The target was CDP-paratose 2-epimerase from Verrucomicrobiota.

Target sequence: MHHLKQSQTLPVDRKVLWEFISVPQNLNKITPPDMAFEIIGEPPEKTYAGLLLEYRVKVPLLGWSTWLTEIKYVEEGVSFMDEQRVGPYKLWLHTHKLEDINGGTRMTDDIRYLVPFGPIGLLANAVFVGRTLRRIFDYRRVKMEEIFGKAK

Starting minibinder sequence: DDDEEDKKYIRFMIDAGTALLKAAKKMKKEGKLHNLADFVAGLDEEVVKKVEIGYMAMYMLGQRLKKRAAQ

Predicted structure:
């Protein structure tokens, strides 16, 4: 099982960050444009435990792929987890956590995932999955700083 | 047509395998194939993209087959 954990400090109140990350549509604003997704059906106004997000992603040269995510373990203003129910991972558990710190808020992404197809999946993780996740979270880090400012 | 669409996914899977094999042979010939970490680090971006597309093709073909089996 692979584990990726990254934190970022932002110079704003925890409640401000919560109001941003708890709206599923806002995720596209911090996602690389070539990886943007379209929510299928009526977009929810806010995340809540048991929310099912069906969305589609344009895969270059292959067309659209439909994915399903369930939101779990919501602690208002503090944390939630998204779990892939249908998608390209064998397992995907992504916890978003906000913590008050002196001068701002620490935002943590804690991801546990498995890539399917046994040995082929292990190679895929080594070749591209890890660097794709790095690109996503590097982009997100920059965009979050653009929106909310840089911490020291 | 299901058969033609399936062949497209299979072609992308073949392209990914071919690109990986070619990269491995080149690195071995150059004396640079020491371990998995070196192999992965030595892949150029074009090969990495082909691997990603081939991987997603394998996933999407599987979904197409599951959908047919459920009918």
């Amino acid at each position: 099982m692979h584990h990726l954990k990254q934190s970022q400090t932002l110079p704003v109140d925890r409640k401000v960050l919560w109001e941003f990350i708890s709206v599923p549509q806002n995720l596209n604003k911090i996602t690389p444009p070539d990886m943007a997704f379209e929510i299928i059906g009526e977009p929810p106004e806010k995340t809540y435990a048991g929310l099912l997000l069906e969305y589609r992603v344009k895969v270059p040269l292959l067309g659209w792929s439909t994915w399903l995510t369930e939101i779990k373990y919501v602690e208002e203003g503090v944390s939630f987890m998204d779990e892939q129910r249908v998608g390209p991972y064998k397992l995907w558990l992504h916890t978003h956590k906000l913590e008050d710190i002196n001068g701002g808020t620490r935002m943590t992404d804690d991801i546990r995932y498995l890539v399917p197809f046994g040995p082929i999946g292990l190679l895929a993780n080594a070749v591209f999955v890890g660097r794709t996740l790095r690109r996503i979270f590097d982009y997100r880090r920059v965009k979050m700083e653009e929106i909310f400012g840089k911490a020291k | 047509d299901d058969d033609e669409e399936d062949k497209k996914y299979i072609r992308f899977m073949i392209d990914a395998g071919t690109a990986l094999l070619k990269a491995a042979k080149k690195m071995k010939k150059e004396g640079k194939l020491h371990n998995l970490a070196d192999f992965v680090a030595g892949l150029d971006e074009e090969v990495v993209k082909k691997v990603e597309i081939g991987y997603m093709a394998m996933y999407m073909l599987g979904q197409r087959l599951k959908k047919r089996a459920a009918q």

Every structure and every verdict on binding below came from computation, not from experiment.

## Candidate 1: position 55

The mutation p.Tyr55Phe lay in the binder's third helix. The tyrosine had hydrogen-bonded to the backbone of target Pro88 and rested among target Val115, Pro116, Phe117, Ala124 and Phe128.

The change was predicted to be beneficial, and this candidate became the template for further mutations. Phenylalanine kept the hydrophobic contacts without the hydrogen bond. In such nonpolar surroundings, that bond probably did not repay the cost of stripping water from the hydroxyl.

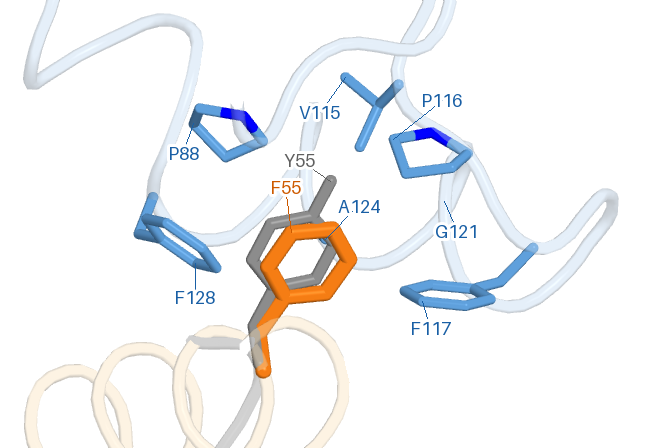
Mutation p.Tyr55Phe (old side chain gray, new orange) among target residues (blue), including Pro88, Phe117 and Phe128. The close-ups each come from a single predicted structure, whose polar contacts are dashed; the text follows the consensus of the predictions, so the two can differ.

## Candidate 2: positions 36 and 58

This candidate combined p.Leu36Phe in helix 2 with p.Met58Leu in helix 3. Leu36 had only grazed target Leu123, while Met58 lay against target Phe117.

The pair outperformed the template in silico and was carried forward. Phe36 reached both Leu123 and Ala126 on the target helix, and Leu58 kept the Phe117 contact. The larger ring may have buried more surface and the leucine may have sacrificed less flexibility, but neither was tested alone.

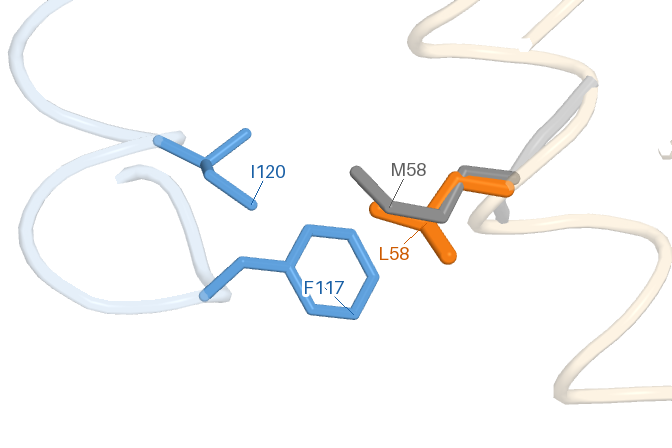
Mutation p.Met58Leu beside target Phe117 and Ile120.

## Candidate 3: positions 60 and 62

Helix 3 received p.Met60Phe and p.Gly62His. Met60 had touched target strand residues Val59, Leu62 and Ser65; the binder's Gly62 had no lasting contact.

Together they were predicted to strengthen binding, and both entered the template. Phe60 extended its reach to target Gly63 and Trp64, and His62 met target Phe117. Binder Phe55 and Leu58 gained target Ile120, while binder Ile53 and Met56 lost target Leu62 and Pro88, respectively. Broader coverage by the rings, or a steadier helix without glycine, could explain the gain.

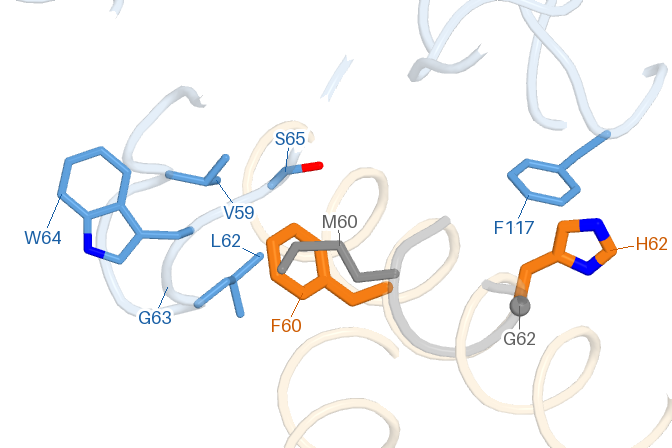
Mutations p.Met60Phe and p.Gly62His with target Val59, Leu62, Trp64, Ser65 and Phe117.

## Candidate 4: position 29

The mutation p.Lys29Ala removed a charged side chain in helix 1 that had no consistent contact with the target.

It was predicted to be neutral, and the template stood. Alanine likewise made no steady contact, as expected outside the interface.

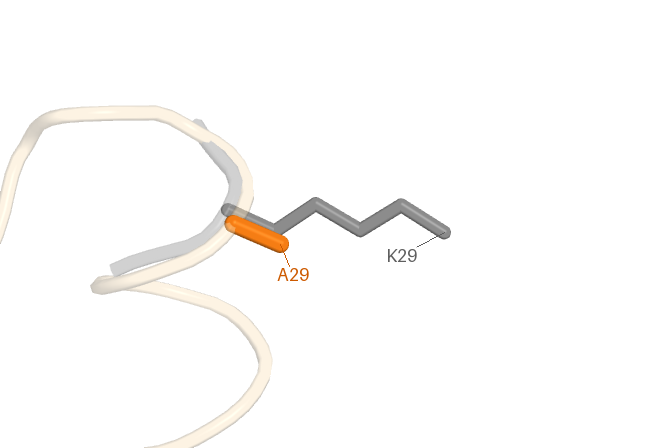
Mutation p.Lys29Ala, with no target residue near enough to draw.

## Candidate 5: positions 36 and 55

Here p.Phe36Ile accompanied p.Phe55Tyr. Phe36 had covered target Leu123 and Ala126, and Phe55 had occupied the hydrophobic pocket between target Phe117 and Phe128.

The candidate was inferior by the score and was dropped. Ile36 scarcely reached Leu123. Tyr55 traded target Val115 and Pro116 for Gly121 without recovering its hydrogen bond. Binder Tyr9 gained a hydrogen bond to the target Leu62 backbone, while binder Met56 lost target Val59. A penalty for the hydroxyl would agree with candidate 1, though thinner packing at position 36 may have contributed.

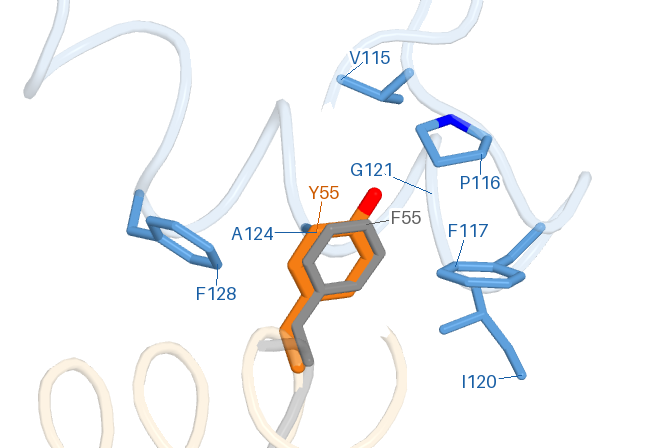
Mutation p.Phe55Tyr among target Val115, Pro116, Phe117, Gly121 and Phe128.

## Candidate 6: positions 2, 46, 48 and 56

The mutations were p.Asp2Pro near the N-terminus and p.Glu46Asp, p.Val48Ile and p.Met56Tyr in helix 3. Asp2 and Glu46 had no regular target partners; Val48 touched target Val127, and Met56 touched target Val59.

The set was predicted to be advantageous and became the template. Tyr56 bridged target Val59, Pro88 and Phe128, and Ile48 stayed on Val127, although binder Phe55 lost target Ile120. Pro2 and Asp46 remained off the interface. The bridging ring was a plausible source of the gain, but its share could not be separated.

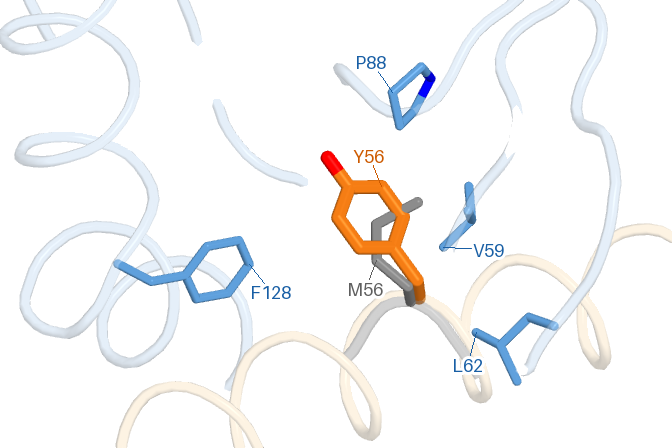
Mutation p.Met56Tyr with target Val59, Leu62, Pro88 and Phe128.

## Candidate 7: positions 59 and 60

The mutations p.Tyr59Leu and p.Phe60Asn replaced adjacent rings in helix 3. Tyr59 had lain over target Gly87 and Pro88, hydrogen-bonding to the Gly87 backbone. Phe60 had covered target Val59, Leu62, Gly63 and Ser65.

This candidate underperformed in silico and was not kept. Leu59 touched target Pro88 and Phe117 but lacked the hydrogen bond, and the small, polar Asn60 only brushed target Leu62. These losses apparently outweighed new contacts of binder Ile53 with target Leu61 and binder Phe55 with target Ile120.

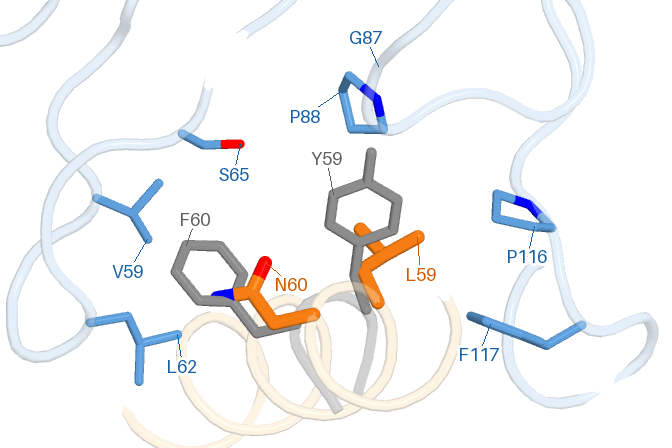
Mutations p.Tyr59Leu and p.Phe60Asn near target Val59, Leu62, Gly87 and Pro88.

## Candidate 8: positions 40 and 53

This candidate paired p.Val40Met in helix 2 with p.Ile53Leu in helix 3. Val40 had sat against target Ala126 and Val127, while Ile53 skimmed target Leu61 and Leu62.

The pair was predicted to weaken binding greatly and was discarded. Yet Met40 added target Leu123, and Leu53 settled onto both leucines that isoleucine had skimmed. The contacts did not explain the loss.

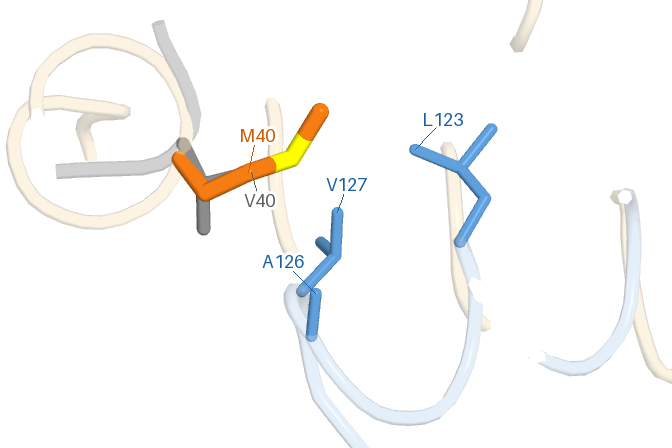
Mutation p.Val40Met against target Leu123, Ala126 and Val127.

## Candidate 9: positions 55 and 58

The mutations p.Phe55Asp and p.Leu58Asp introduced acids into helix 3. Phe55 had filled its hydrophobic pocket, and Leu58 had leaned on target Phe117 and Ile120.

They were predicted to be severely damaging, leaving the template unchanged. The binder could no longer be placed reliably. Carboxylates are costly to bury without a complementary charge, and this nonpolar patch probably could not accommodate them.

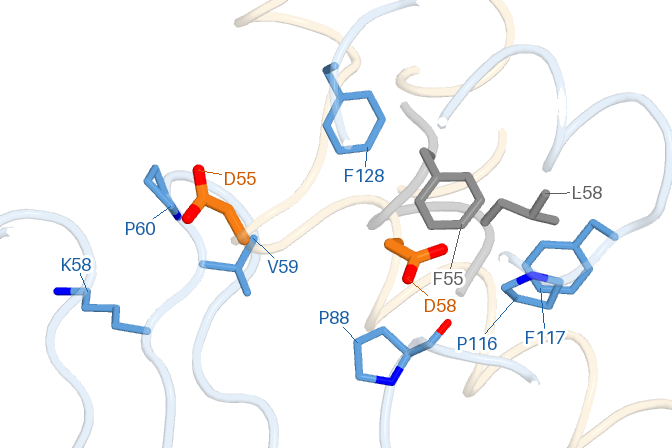
Mutations p.Phe55Asp and p.Leu58Asp, laid onto the template's pose, near target Val59, Pro88, Phe117 and Phe128.

## Candidate 10: position 40

On its own, p.Val40Ile slightly enlarged the helix 2 residue facing target Ala126 and Val127.

It was predicted to be tolerated, with no clear gain, and was not adopted. Ile40 retained Ala126 but not Val127. A similar branched side chain seemed to serve about equally well.

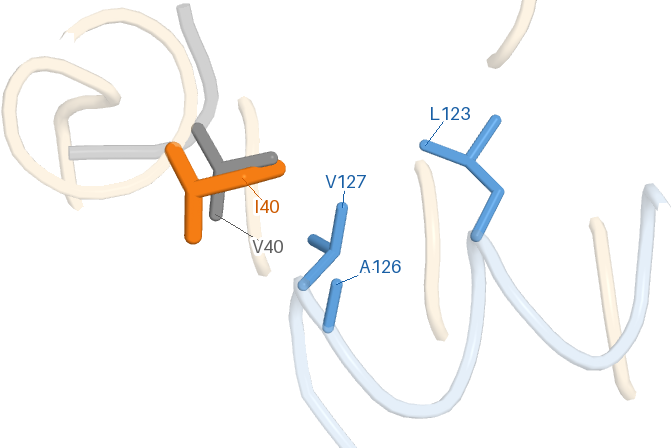
Mutation p.Val40Ile beside target Leu123, Ala126 and Val127.

## Candidate 11: positions 55, 56, 58 and 60

Helix 3 carried p.Phe55Tyr, p.Tyr56Trp, p.Leu58Met and p.Phe60Asn. The original residues had spanned the site: Phe55 in its pocket, Tyr56 on target Val59, Pro88 and Phe128, Leu58 on target Phe117 and Ile120, and Phe60 on the target strand residues.

The combination was predicted to be deleterious and was set aside. Tyr55 lost target Pro116, Trp56 lost Phe128, and Asn60 kept only a glancing contact with target Leu62. Met58 preserved its partners, and binder Tyr59 gained Phe117. The cumulative loss of packing was the likely cause.

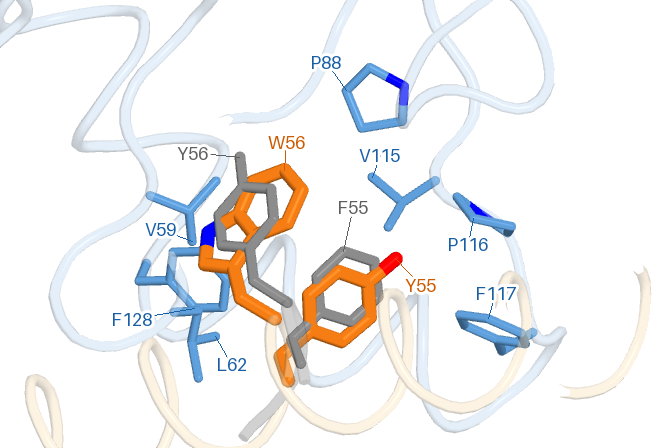
Mutations p.Phe55Tyr and p.Tyr56Trp among target Val59, Pro88, Pro116, Phe117 and Phe128.

## Candidate 12: positions 9 and 20

Helix 1 received p.Tyr9Glu and p.Leu20Tyr. Tyr9 had rested on target Leu62, and Leu20 had just reached target Leu123.

By the score the candidate was far inferior, and the template remained. Glu9 hardly touched Leu62, although Tyr20 engaged Leu123 and binder Lys8 hydrogen-bonded to the target Leu61 backbone. The salt bridge from binder Glu45 to target Arg131 disappeared, as did binder Phe60's contact with target Gly63. Placing a charge beside a leucine, or wedging in a bulkier ring, may have unsettled the interface.

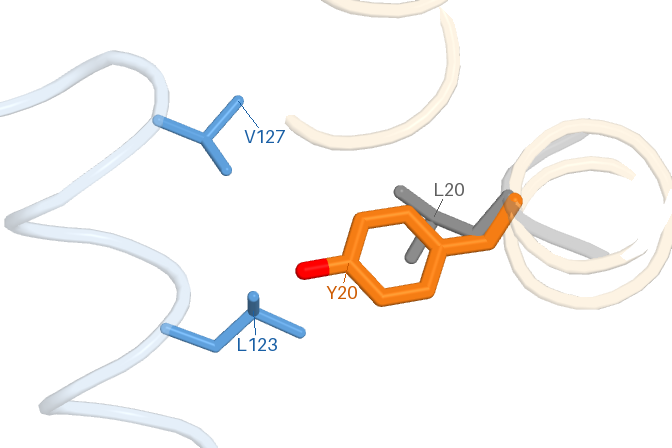
Mutation p.Leu20Tyr near target Leu123 and Val127.

## Candidate 13: positions 9, 20, 55 and 62

This candidate joined p.Tyr9Trp and p.Leu20Phe in helix 1 to p.Phe55Met and p.His62Phe in helix 3. Tyr9 had contacted target Leu62, Leu20 had grazed target Leu123, Phe55 had filled its pocket, and His62 had touched target Phe117.

It underperformed heavily in silico and was abandoned. No dependable binding pose emerged, so contacts could not identify the cause. All the replacements were hydrophobic, suggesting that shape mattered as well as polarity.

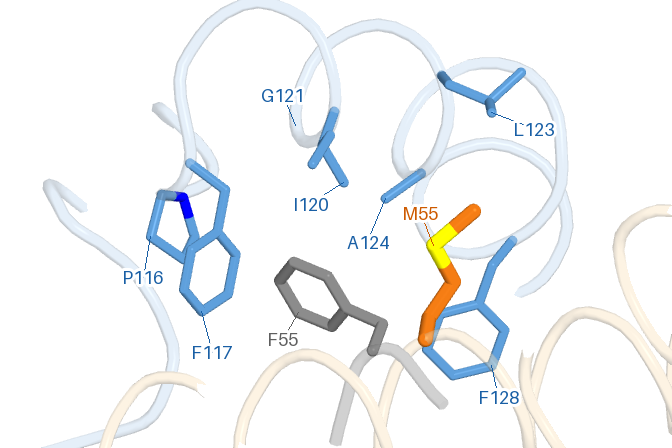
Mutation p.Phe55Met with target Pro116, Phe117, Ile120, Ala124 and Phe128.

## Candidate 14: positions 20 and 52

The mutation p.Leu20Arg in helix 1 came with p.Glu52Gln in helix 3. Leu20 had been marginally in contact with target Leu123, and Glu52 had lain against target Phe128.

Predicted binding weakened sharply, and neither was retained. The binder adopted a different pose, with Gln52 touching target Val86 and hydrogen-bonding to the Gly87 backbone. Arg20 ended up near target Arg85, a like charge. Arginine may have been ill suited to the original nonpolar setting, and repulsion may have burdened the new one.

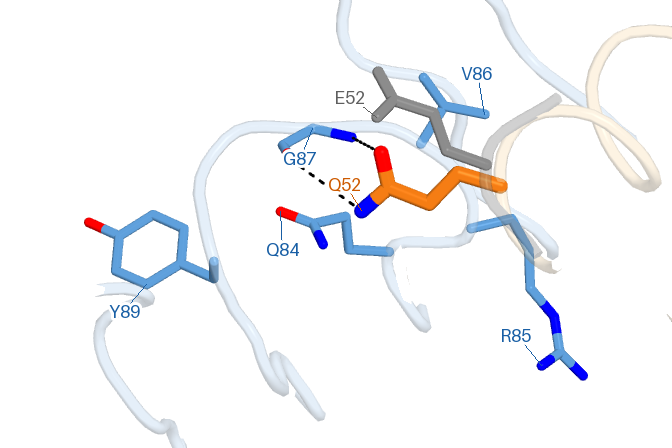
Mutation p.Glu52Gln, with the old binder laid onto the new pose, near target Arg85, Val86 and Gly87.

## Candidate 15: positions 8 and 40

Methionines entered helices 1 and 2 through p.Lys8Met and p.Val40Met. Lys8 had brushed target Leu61 and Leu62, while Val40 touched target Ala126 and Val127.

The pair was predicted to be strongly deleterious and was rejected. Met8 made no stable contact. Met40 kept valine's partners and hydrogen-bonded through its backbone to target Arg131. Binder Ile53 gained target Leu61, and binder Phe60 lost target Gly63. These shifts hardly explained the loss, but its recurrence after candidate 8 suggested that methionine fitted position 40 poorly, though it was never tested alone.

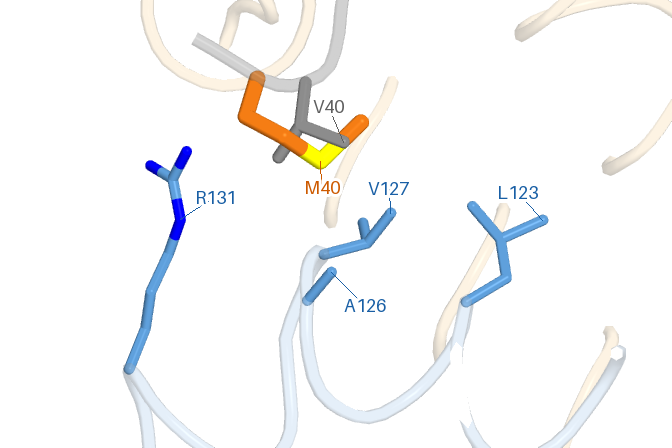
Mutation p.Val40Met with target Leu123, Ala126, Val127 and Arg131.

## Candidate 16: positions 48 and 58

Helix 3 was altered by p.Ile48Ala and p.Leu58Met. Ile48 had pressed against target Val127, and Leu58 against target Phe117 and Ile120.

The candidate fell far below the template in silico and went no further. Met58 kept both partners, but Ala48 was almost out of reach of Val127, and binder Glu45 lost its salt bridge to target Arg131. A gap at position 48 may have loosened this end of the helix, though methionine could have shared the blame.

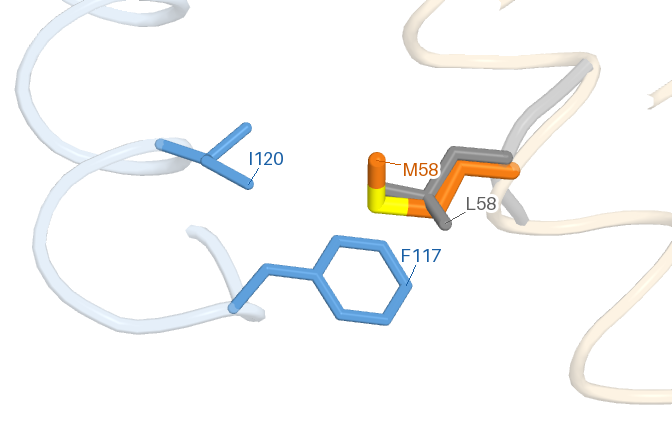
Mutation p.Leu58Met beside target Phe117 and Ile120.

## Candidate 17: position 57

The single mutation p.Ala57Thr changed a small helix 3 residue that nestled against target Leu62.

It was predicted to be highly damaging, so alanine stayed. Despite being larger, Thr57 made only faint contact with Leu62. Its branched, polar side chain probably suited this close hydrophobic fit poorly, and threonine also favors helices less than alanine does.

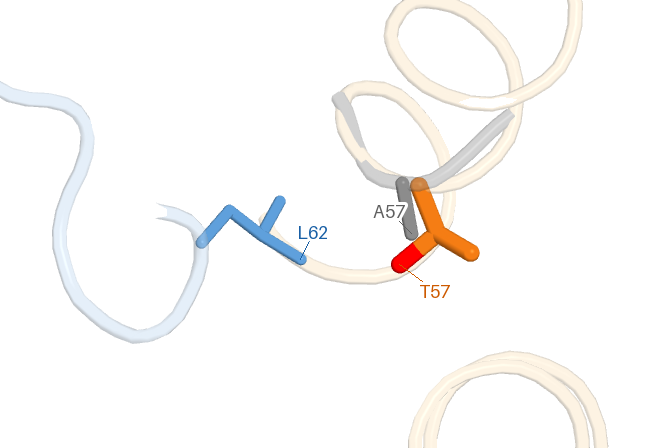
Mutation p.Ala57Thr next to target Leu62.

## Candidate 18: positions 8, 52, 55 and 58

Here p.Lys8Val in helix 1 accompanied p.Glu52Trp, p.Phe55Trp and p.Leu58Trp in helix 3. Lys8 had skimmed target Leu61 and Leu62; Glu52 had touched target Phe128, Phe55 its pocket, and Leu58 target Phe117 and Ile120.

The set was predicted to weaken binding drastically and was not taken up. The complex had no trustworthy arrangement. Tryptophans on successive turns of one helix face may simply have overfilled the site.

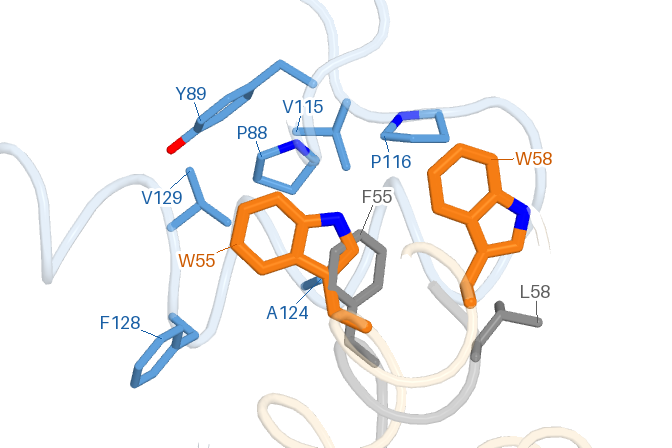
Mutations p.Phe55Trp and p.Leu58Trp near target Pro88, Val115, Pro116, Ala124 and Phe128.

## Candidate 19: position 59

The mutation p.Tyr59Ser shortened the helix 3 residue that covered target Gly87 and Pro88 and hydrogen-bonded to the Gly87 backbone.

Serine was inferior by the score, and the template was retained. It only grazed target Phe117, and binder Tyr56 lost Pro88, although binder Phe55 regained target Ile120. As with leucine in candidate 7, both ring and hydrogen bond were gone, suggesting that a hydroxyl needed tyrosine's reach to be useful here.

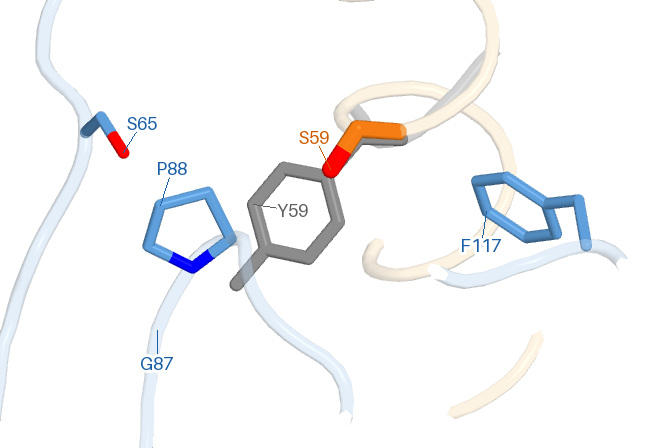
Mutation p.Tyr59Ser with target Ser65, Gly87, Pro88 and Phe117.

## What the predictions favored

Candidate 6 was the best overall, far superior to the starting design by the score and with a confidently predicted interface. It carried p.Asp2Pro, p.Leu36Phe, p.Glu46Asp, p.Val48Ile, p.Tyr55Phe, p.Met56Tyr, p.Met58Leu, p.Met60Phe and p.Gly62His.

Final sequence: DPDEEDKKYIRFMIDAGTALLKAAKKMKKEGKLHNFADFVAGLDEDVIKKVEIGFYALYFLHQRLKKRAAQ

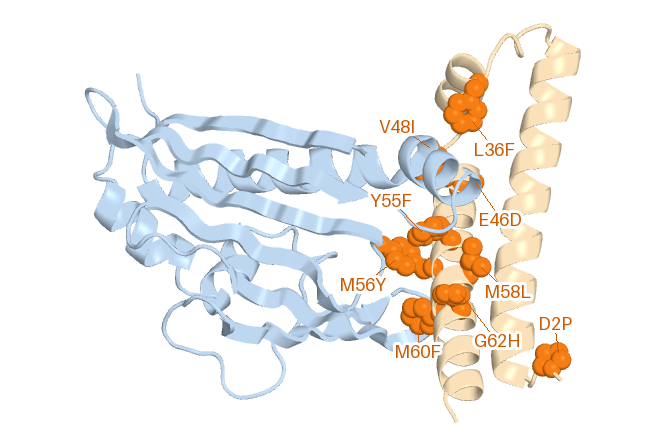
The final complex, with the target pale blue, the binder pale orange and side chains that differ from the start as orange spheres.

The predictions favored a closely fitted hydrophobic face centered on binder helix 3. Position 55 preferred phenylalanine, without a hydroxyl, between target Phe117 and Phe128. Position 59 preferred tyrosine, whose hydroxyl could reach the target Gly87 backbone, and position 57 preferred a small alanine against target Leu62. Evidence from combined mutations supported aromatic rings at binder positions 36, 56 and 60, leucine at 58 and histidine at 62.

Around this center, the favored design held target Val127 with branched side chains at binder positions 40, 43, 48 and 51. It covered target Leu62 with binder Tyr9 and Phe12, and paired binder Glu45 with target Arg131.

The predictions disfavored threonine at binder position 57 and serine at 59. In combinations, they also disfavored charges at 9, 20, 55 and 58, methionine at 40, alanine at 48, asparagine at 60 and clustered tryptophans. Extra contacts alone did not ensure better predicted binding; side chains that matched the target's shape and polarity fared best.